# Minibinder design against a Holdemania PTS IIA component

The target is the glucose-subfamily IIA component of a phosphotransferase system (PTS) from Holdemania.

Target sequence: MFNLLKKKETEPTVLAPCDGRIVPLEQVKDATFSQKMMGDGFAVMPAGEYIVAPFKGTVLMVFPTLHAIGLRAEDGLEFLIHIGMDTVNEKGKGFECFVREGDKIKPGTTLIHFDREALQAKGYDMTIPCVITNGTEFSITRLITAENAKAGKTSVLTYSQNRG

Starting binder, 66 residues: QKEIKLSSAALDILEFFEGLAKKKKKEGGKVVDVPVGNMVIKVAEEDAEKVRDFKKKLKEENEKNQ

Structure prediction before any mutation:
């Protein structure tokens, strides 16, 4: 009959990694991100101070200065979350990481706390670009902008694996 | 010859790929050298084309700003 029917056909999704407004990547004020030089994605204009896991997977890399984190979803999607513009210059001040490279994560797992108010008081643009770094293998099928996304809960993009 | 200016965002992107290369090398994977400006970075073999394309886009952006 159809004992081997495929699992239900839902496109995989990326959840909001931080509370805030979801905007197209083109609105980031840095050409490296806004011109999608390393890949497509979205940005969060943050209302919160926590970065959480946007999908089930593993931690690929935690930057030594804690202002950015790389993740891999279970299906192999590679994802970079970059907290603010030029925030590498703080050398980790204002950031705290709760995970290590290789850790397993699920939607909503706390990854990084950042002191948004202190960083903004120093003049940093706290926009958070979030990019798919293996865009030759995965394509965004839908971007869902939002005014008040909830970290770990609001769907912000769907994607599909390119044929391989 | 010609030096490209690298923003902190661009440097962070390159650091990301170097970090992936270290992890890939520990897993027995192959890494290659990619020159970017006056630097040479080590990247995983499967990422080399992405990094070369990124380098090309950085050069194009610098030329628009001359």
């Amino acid at each position: 009959m159809f004992n081997l029917l495929k699992k239900k056909e839902t496109e995989p999704t990326v959840l909001a990694p931080c509370d805030g407004r979801i905007v197209p990547l083109e609105q980031v004020k840095d050409a490296t991100f806004s011109q999608k030089m390393m890949g497509d994605g979205f940005a969060v204009m943050p209302a919160g101070e926590y970065i959480v896991a946007p999908f089930k997977g593993t931690v690929l890399m935690v930057f030594p200065t804690l202002h950015a984190i790389g993740l891999r979803a279970e299906d192999g999607l590679e994802f970079l979350i970059h907290i603010g513009m030029d925030t590498v210059n703080e050398k980790g001040k204002g950031f705290e990481c709760f995970v290590r490279e290789g850790d397993k994560i699920k939607p909503g797992t706390t990854l990084i706390h950042f002191d948004r108010e202190a960083l903004q008081a120093k003049g940093y643009d706290m926009t958070i670009p979030c990019v798919i770094t293996n865009g030759t293998e995965f394509s965004i099928t839908r971007l869902i902008t939002a005014e008040n996304a909830k970290a770990g809960k609001t769907s912000v993009l769907t994607y599909s694996q390119n044929r391989g | 010859q010609k030096e490209i200016k690298l923003s902190s965002a661009a440097l962070d992107i390159l650091e990301f790929f170097e970090g992936l290369a270290k992890k890939k090398k520990k897993e027995g994977g192959k890494v290659v050298d990619v020159p970017v400006g006056n630097m040479v970075i080590k990247v995983a073999e499967e990422d080399a084309e992405k990094v070369r394309d990124f380098k090309k886009k950085l050069k194009e952006e610098n030329e628009k700003n001359q």

The site on the target comprised a hydrophobic patch (Phe33, Met37, Met38, Leu60, Met61, Phe63, Leu80), the histidines His67 and His82, and a rim that included acidic Asp30, Glu78, Asp86 and Glu101. The binder faced it with two helices. All structures and binding outcomes described here were computed by a predictive model, not measured. Each design was built on the running best and compared with it.

## Contacts along both helices

S7R+L20Y was predicted to be severely damaging. Binder Ser7, in the loop before the first helix, had hydrogen-bonded to target Thr32, whereas arginine only grazed that region. Tyr20 stayed against target Leu60, as leucine had. The lost bond or the bulkier ring could have been responsible, and the starting design remained the running best.

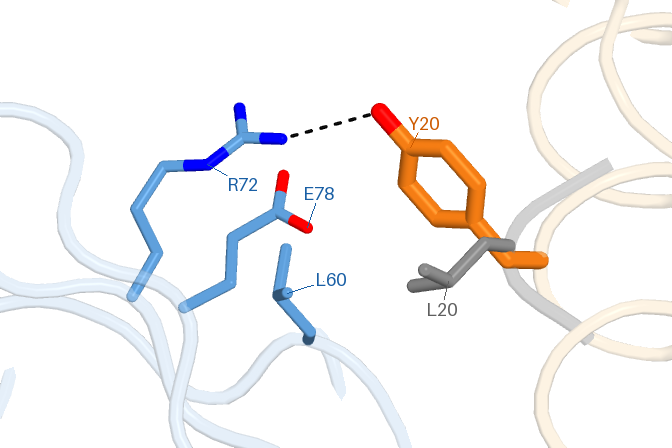
L20Y near target Leu60, Arg72 and Glu78, with the old side chain in gray, the new one in orange and target residues in blue. Only one of the repeated predictions is pictured each time, with dashes for its possible hydrogen bonds; the text counts only contacts that most of the models share.

G28D+K50R+E61N was predicted to be tolerated, with no real change, and was not kept. Binder loop position 28 made no lasting contact either way. In the second helix, Arg50 preserved lysine's hydrogen bond to the target Thr133 backbone and added a salt bridge to Glu78. Asn61, like glutamate, bonded to target Gln35 and touched Met37, suggesting that these contacts needed no negative charge.

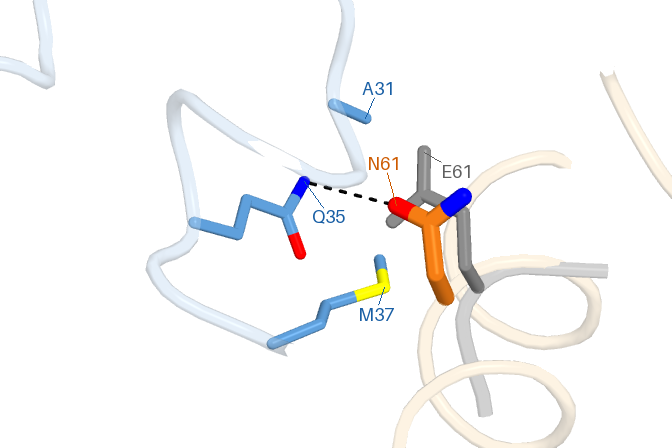
E61N with target Ala31, Gln35 and Met37.

The model rated F17P+K64L as highly damaging. Binder Phe17 had rested against target Met38, which proline hardly reached. Proline also lacks the backbone NH that a helix needs, so it may have distorted the first helix, where several neighboring contacts shifted. Position 64 went from brushing target Gln35 to no stable contact, making it the less likely cause.

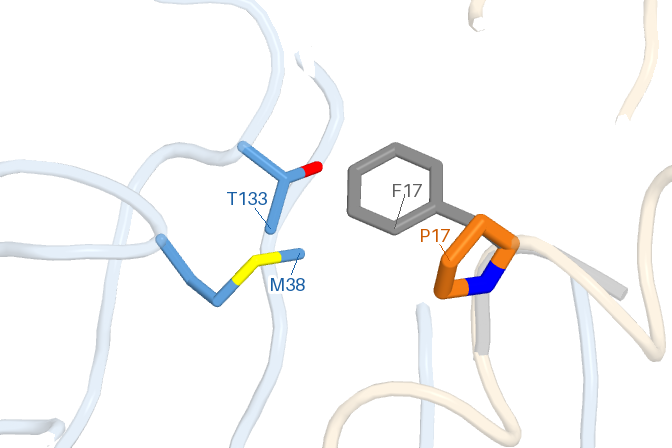
F17P beside target Met38 and Thr133.

Heavy damage was also predicted for F16A+K57A+E61D. Binder Phe16 had lain against target Phe63, Leu80 and Thr133, but alanine reached only Phe63, probably leaving hydrophobic space unfilled. Ala57 and Asp61 both still touched target Met37, although the shorter acid lost the hydrogen bond to Gln35.

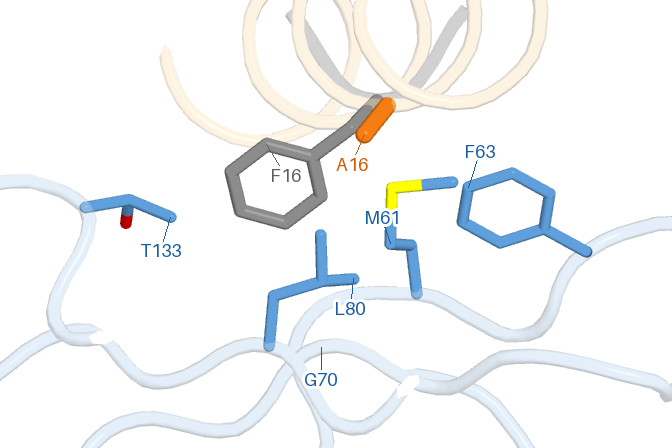
F16A among target Met61, Phe63, Gly70, Leu80 and Thr133.

F16E+F54W+K64Y was predicted to be very damaging, and the binder could not be placed reliably, so its new contacts were unknown. Burying a carboxylate where binder Phe16 had met nonpolar side chains would be expected to cost a great deal. However, the larger ring at position 54, formerly against target Thr32, Met37 and Met38, and the change at peripheral position 64 could not be excluded.

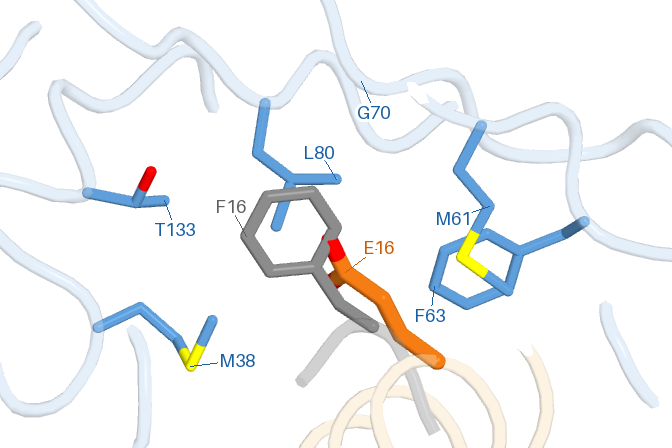
F16E with target Met38, Met61, Phe63, Gly70, Leu80 and Thr133.

For A10K+F17L+E61F, the prediction was again strongly damaging. Binder Lys10 gained a hydrogen bond to target Thr32, which alanine had only skimmed, and Leu17 maintained the contact with Met38. Phe61 touched target Ala31 but gave up glutamate's contacts with Gln35 and Met37. That loss may have mattered, though the contacts did not clearly explain so large a decline.

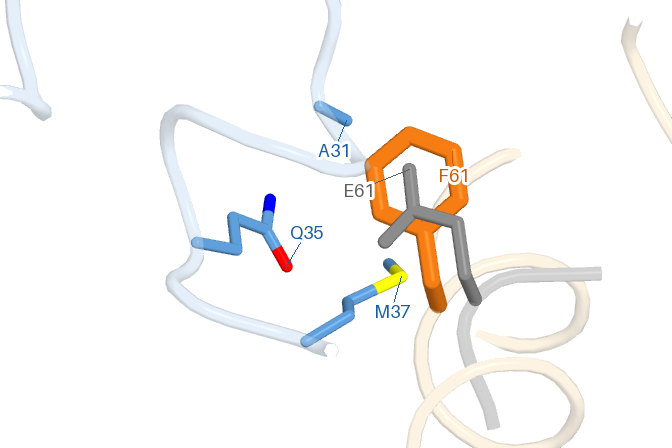
E61F next to target Ala31, Gln35 and Met37.

## The surfaces around target Phe33 and Met37

A9Q+E61W was predicted to be advantageous and became the running best. Binder Ala9 had touched target Thr32 and Phe33. Glutamine reached further, lying against Asp30, Phe33, His82 and Met85 and hydrogen-bonding to Asp30 and to the side chain and backbone of Asp86. Its neutral amide can donate bonds to such acids. Binder Trp61 lost the hydrogen bond to target Gln35 but spread its broad ring over Ala31, Gln35 and Met37. Either substitution, or both, could have supplied the gain.

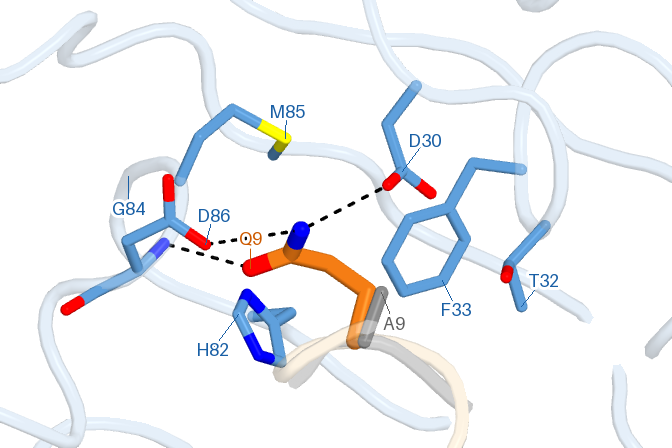
A9Q with target Asp30, Thr32, Phe33, His82, Gly84, Met85 and Asp86.

Q9E+A10G+E15M was predicted to be damaging. Binder Glu9 occupied much the same space as glutamine, but it lost the bonds to the side chains of target Asp30 and Asp86 and brought a like charge close to them. Repulsion was a plausible cause, although Gly10, still hardly touching target Thr32, may also have loosened the helix. Binder Met15 retained the contact with target Phe63.

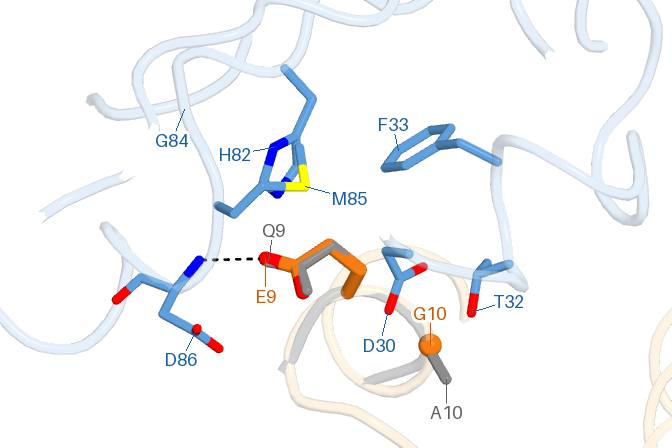
Q9E and A10G near target Asp30, Thr32, Phe33, His82, Met85 and Asp86.

Q9E+I13L likewise came out as damaging in the prediction. Binder Leu13 kept isoleucine's contacts with target Phe33 and Met38 and added Thr32 and Leu80, while Glu9 again sat by target Asp30 and Asp86. The similar result with different accompanying substitutions pointed toward the acid at position 9.

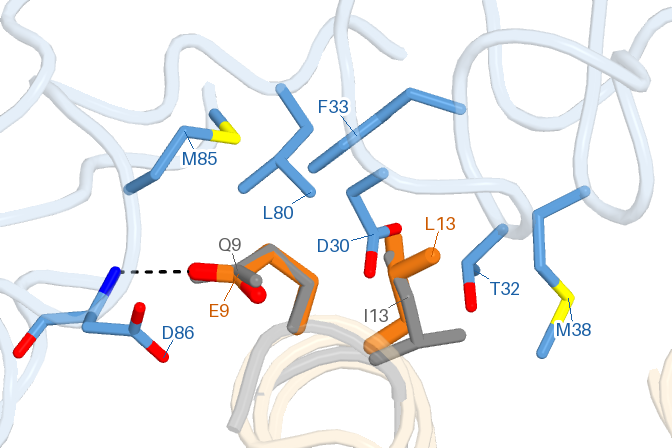
Q9E and I13L with target Asp30, Thr32, Phe33, Met38, Leu80, Met85 and Asp86.

K23Q+K50R+W61Y was predicted to be tolerated but no better, leaving the running best in place. Binder Tyr61 covered target Ala31, Gln35 and Met37 as tryptophan had, so either ring appeared adequate. Gln23 largely withdrew from target Leu60. Arg50 bonded to the target backbone at Met38 and Thr133, where lysine had by now been making only faint contact around Thr133 and Asn134.

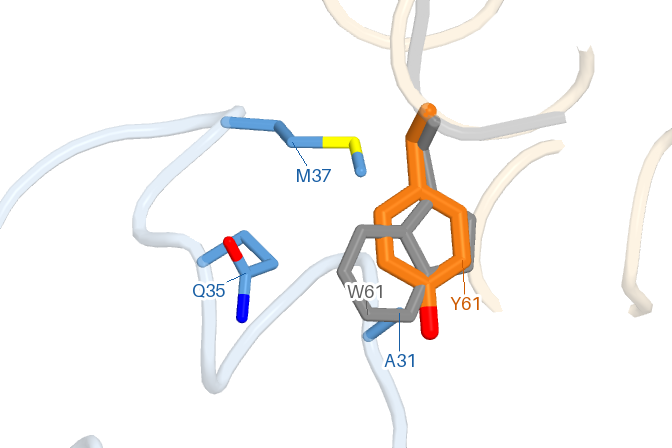
W61Y against target Ala31, Gln35 and Met37.

The model found Q9A+L58V tolerated, with essentially unchanged standing, and it was not carried forward. Binder Ala9 returned to target Thr32 and Phe33, giving up glutamine's hydrogen bonds, while Val58 touched Met37 as leucine had. Those bonds therefore seemed dispensable, and the earlier gain may have owed more to Trp61. Avoiding an acid at position 9 appeared more important than having an amide there.

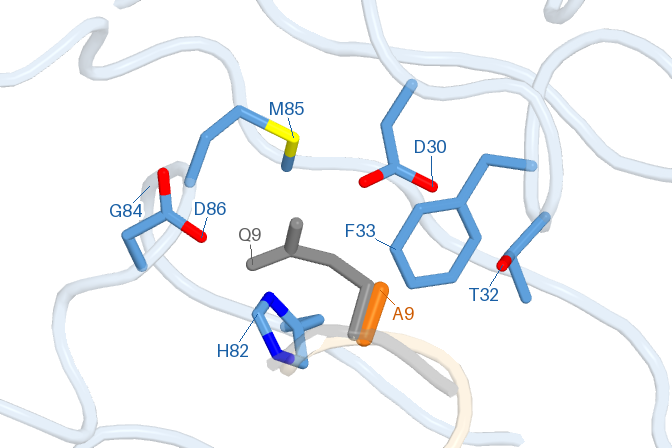
Q9A with target Asp30, Thr32, Phe33, His82, Gly84, Met85 and Asp86.

## The first helix over the histidines and hydrophobic patch

A10S+L20F was predicted to be severely damaging. Binder Ser10 gained a hydrogen bond to target Thr32, and Phe20 extended beyond Leu60 to Met61, Gly70 and Glu78. Nothing in these added contacts explained the decline. Since Tyr20 had also appeared in a much poorer design, an aromatic ring may have been too bulky here, although serine's weak helix preference offered another explanation.

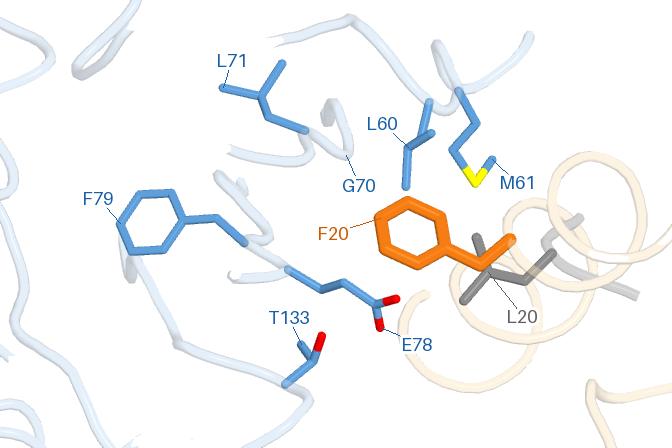
L20F among target Leu60, Met61, Gly70, Leu71, Glu78, Phe79 and Thr133.

A large damaging effect was computed for S7A+D12S. Binder Ala7, lacking a hydroxyl, lost the bond to target Thr32. Ser12 still hydrogen-bonded to target His67 and His82, but lost aspartate's close fit against them and Phe63. A carboxylate may suit the paired histidines better than a small hydroxyl does, though the two losses could not be separated.

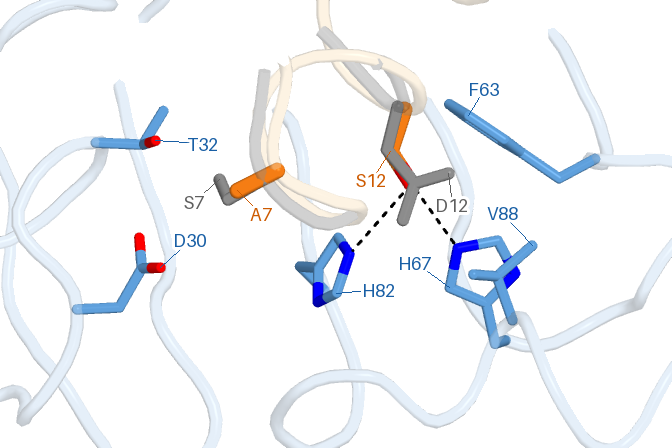
D12S and S7A with target Asp30, Thr32, Phe63, His67, His82 and Val88.

F16I+K23D was predicted to be highly damaging. In the running best, binder Phe16 spanned target Met38, Leu60, Phe63, Leu80 and Thr133. Isoleucine kept Phe63 and Leu80 and gained Met61 but lost the rest, suggesting that hydrophobicity could not replace the flat ring's shape. Binder Asp23 also left target Leu60 and placed a negative charge near Glu101.

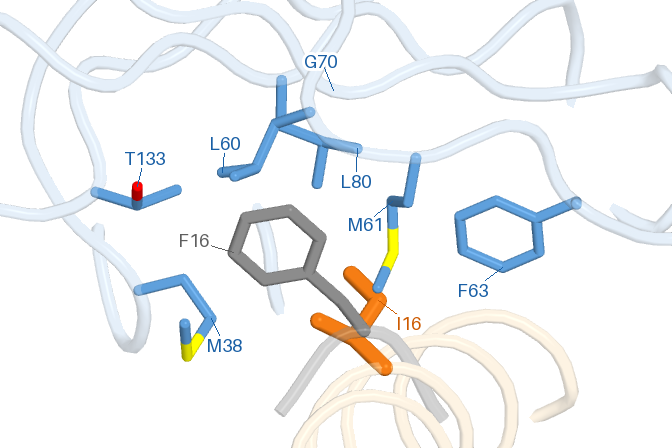
F16I with target Met38, Leu60, Met61, Phe63, Gly70, Leu80 and Thr133.

Enlarging both residues in D12E+F16W was also strongly damaging in the model. Binder Glu12 retained the bonds to target His67 and His82 but exchanged Phe63 for Val88. Trp16 gained target Met61 and Gly70 and lost Leu80. Nearby, binder Gln9 lost touch with target His82 and Met85, so the larger side chains may have displaced the helix.

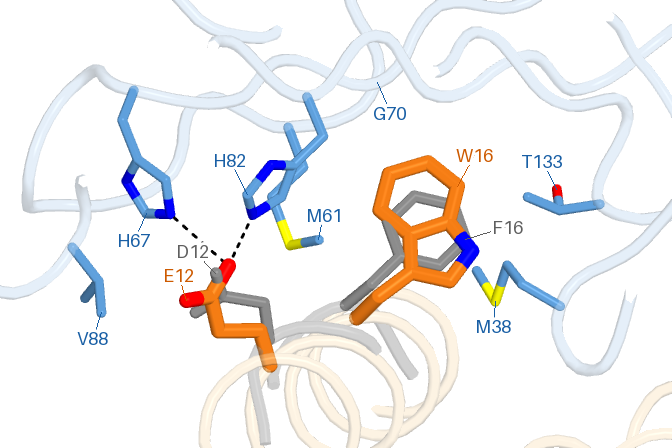
F16W and D12E with target Met38, Met61, His67, Gly70, His82, Val88 and Thr133.

## The rim of the site

E15D+K50E was predicted to be tolerated, without improvement, and was not kept. Binder Asp15 mostly lost the contact with target Phe63. Glu50 lay along target Asn134 and Thr136, bonding to the Thr136 side chain and the backbone of Gly135 and Thr136. Position 50 apparently accepted either charge because a flexible side chain could find different partners along this loop.

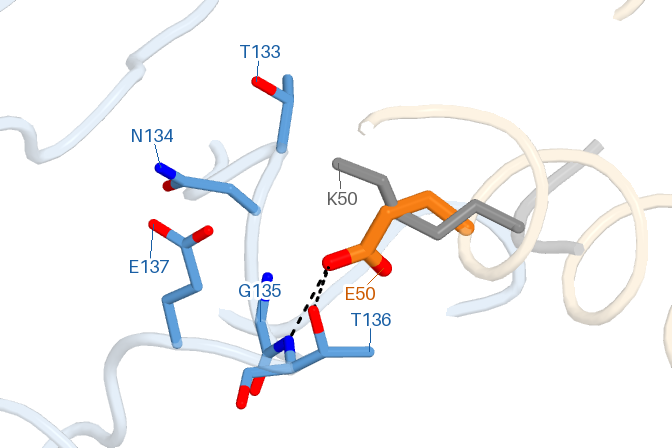
K50E beside target Thr133, Asn134, Gly135, Thr136 and Glu137.

The prediction for S7D+E15R+F54W was damaging. Binder Asp7 lost the hydrogen bond to target Thr32 and approached the like-charged Asp30. Arg15 still touched target Phe63, while Trp54 kept Thr32 and Met37 and added Met38 and a bond to Thr32. Position 7 offered the clearest explanation, although tryptophan's bulk could also have contributed.

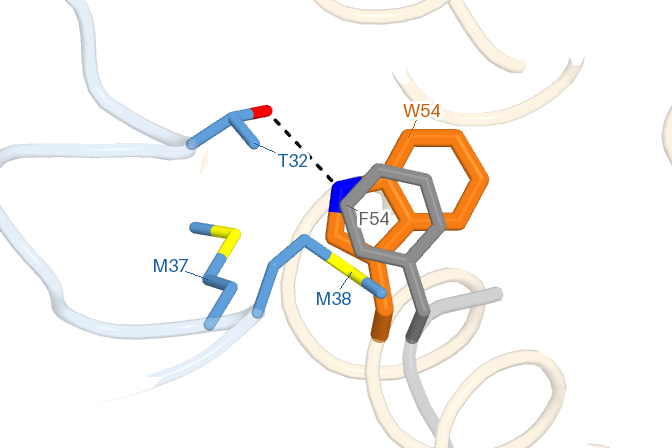
F54W with target Thr32, Met37 and Met38.

S8N+G19H+K50R was predicted to be advantageous and became the running best. Binder Asn8 preserved serine's hydrogen bond to target Asp86 and also reached Val88. Where glycine had scarcely met target Met61, His19 lay against it and bonded to Glu101; replacing glycine may also have steadied the helix. Arg50 formed a salt bridge with target Glu78, bonded to the Thr133 backbone and touched Asn134. Because K50R had appeared twice without a gain, His19 or Asn8 seemed likelier contributors, though neither was isolated.

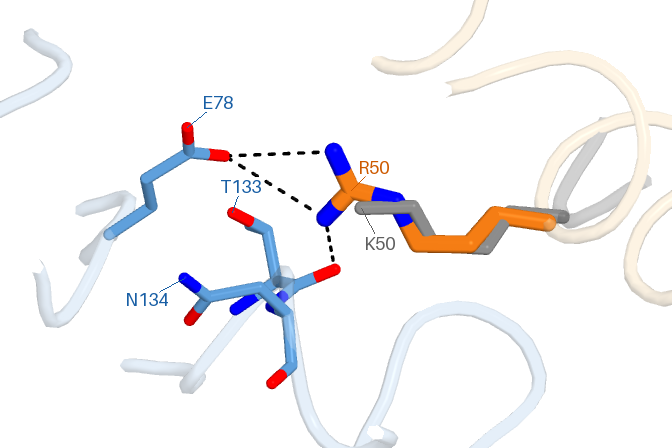
K50R with target Glu78, Thr133 and Asn134.

K23Q+K64A was predicted to be tolerated, making little difference, and was not adopted. Binder Lys23 had by now formed a salt bridge with target Glu101. Glutamine replaced it with hydrogen bonds to Glu101 and the Leu60 backbone, so a neutral donor seemed sufficient. Binder position 64 stayed clear of the target with either residue.

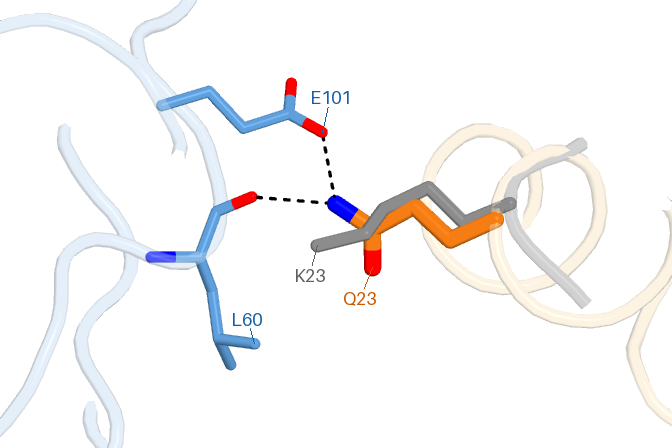
K23Q near target Leu60 and Glu101.

## The complete interface

The best design overall carried S8N+A9Q+G19H+K50R+E61W. It was predicted to bind better than the starting design, and its interface was modelled with confidence.

Final sequence: QKEIKLSNQALDILEFFEHLAKKKKKEGGKVVDVPVGNMVIKVAEEDAERVRDFKKKLKEWNEKNQ

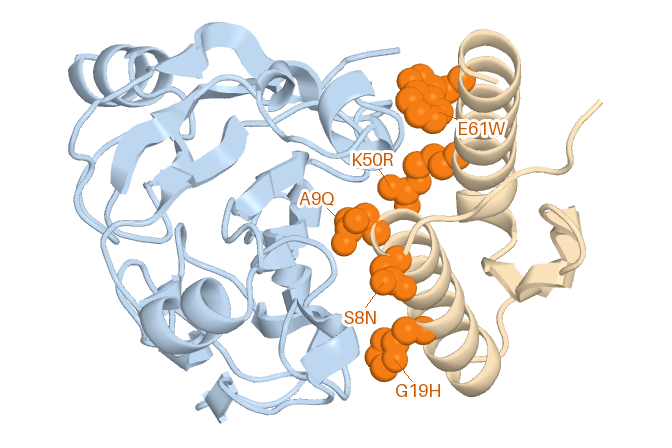
The final complex, with the target in pale blue, the binder in pale orange and side chains that differ from the start as orange spheres.

Although substitutions were always tested together, the predictions favored a consistent core in the binder's first helix. Phe16 covered the target's hydrophobic patch, and every design that replaced it fared far worse. Asp12 paired with target His67 and His82, Ser7 bonded to Thr32, and Ile13, Phe17 and Leu20 supplied nonpolar contact with Phe33, Met38 and Leu60. In the second helix, Phe54, Lys57 and Leu58 met target Met37, and tryptophan or tyrosine at position 61 covered the adjoining Ala31 and Gln35.

At the rim, the predictions favored neutral or positive hydrogen-bond donors facing the target's acids: binder Asn8 by Asp86, His19 and Lys23 or Gln23 by Glu101, and Gln9 by Asp30, although alanine also served there. Binder position 50 accepted either charge. The predictions argued against acids at binder positions 7, 9, 16 and 23, proline at 17, aromatic rings at 20, resizing Asp12 or Phe16, and, less clearly, replacing Ala10. Extra contacts alone did not ensure better predicted binding.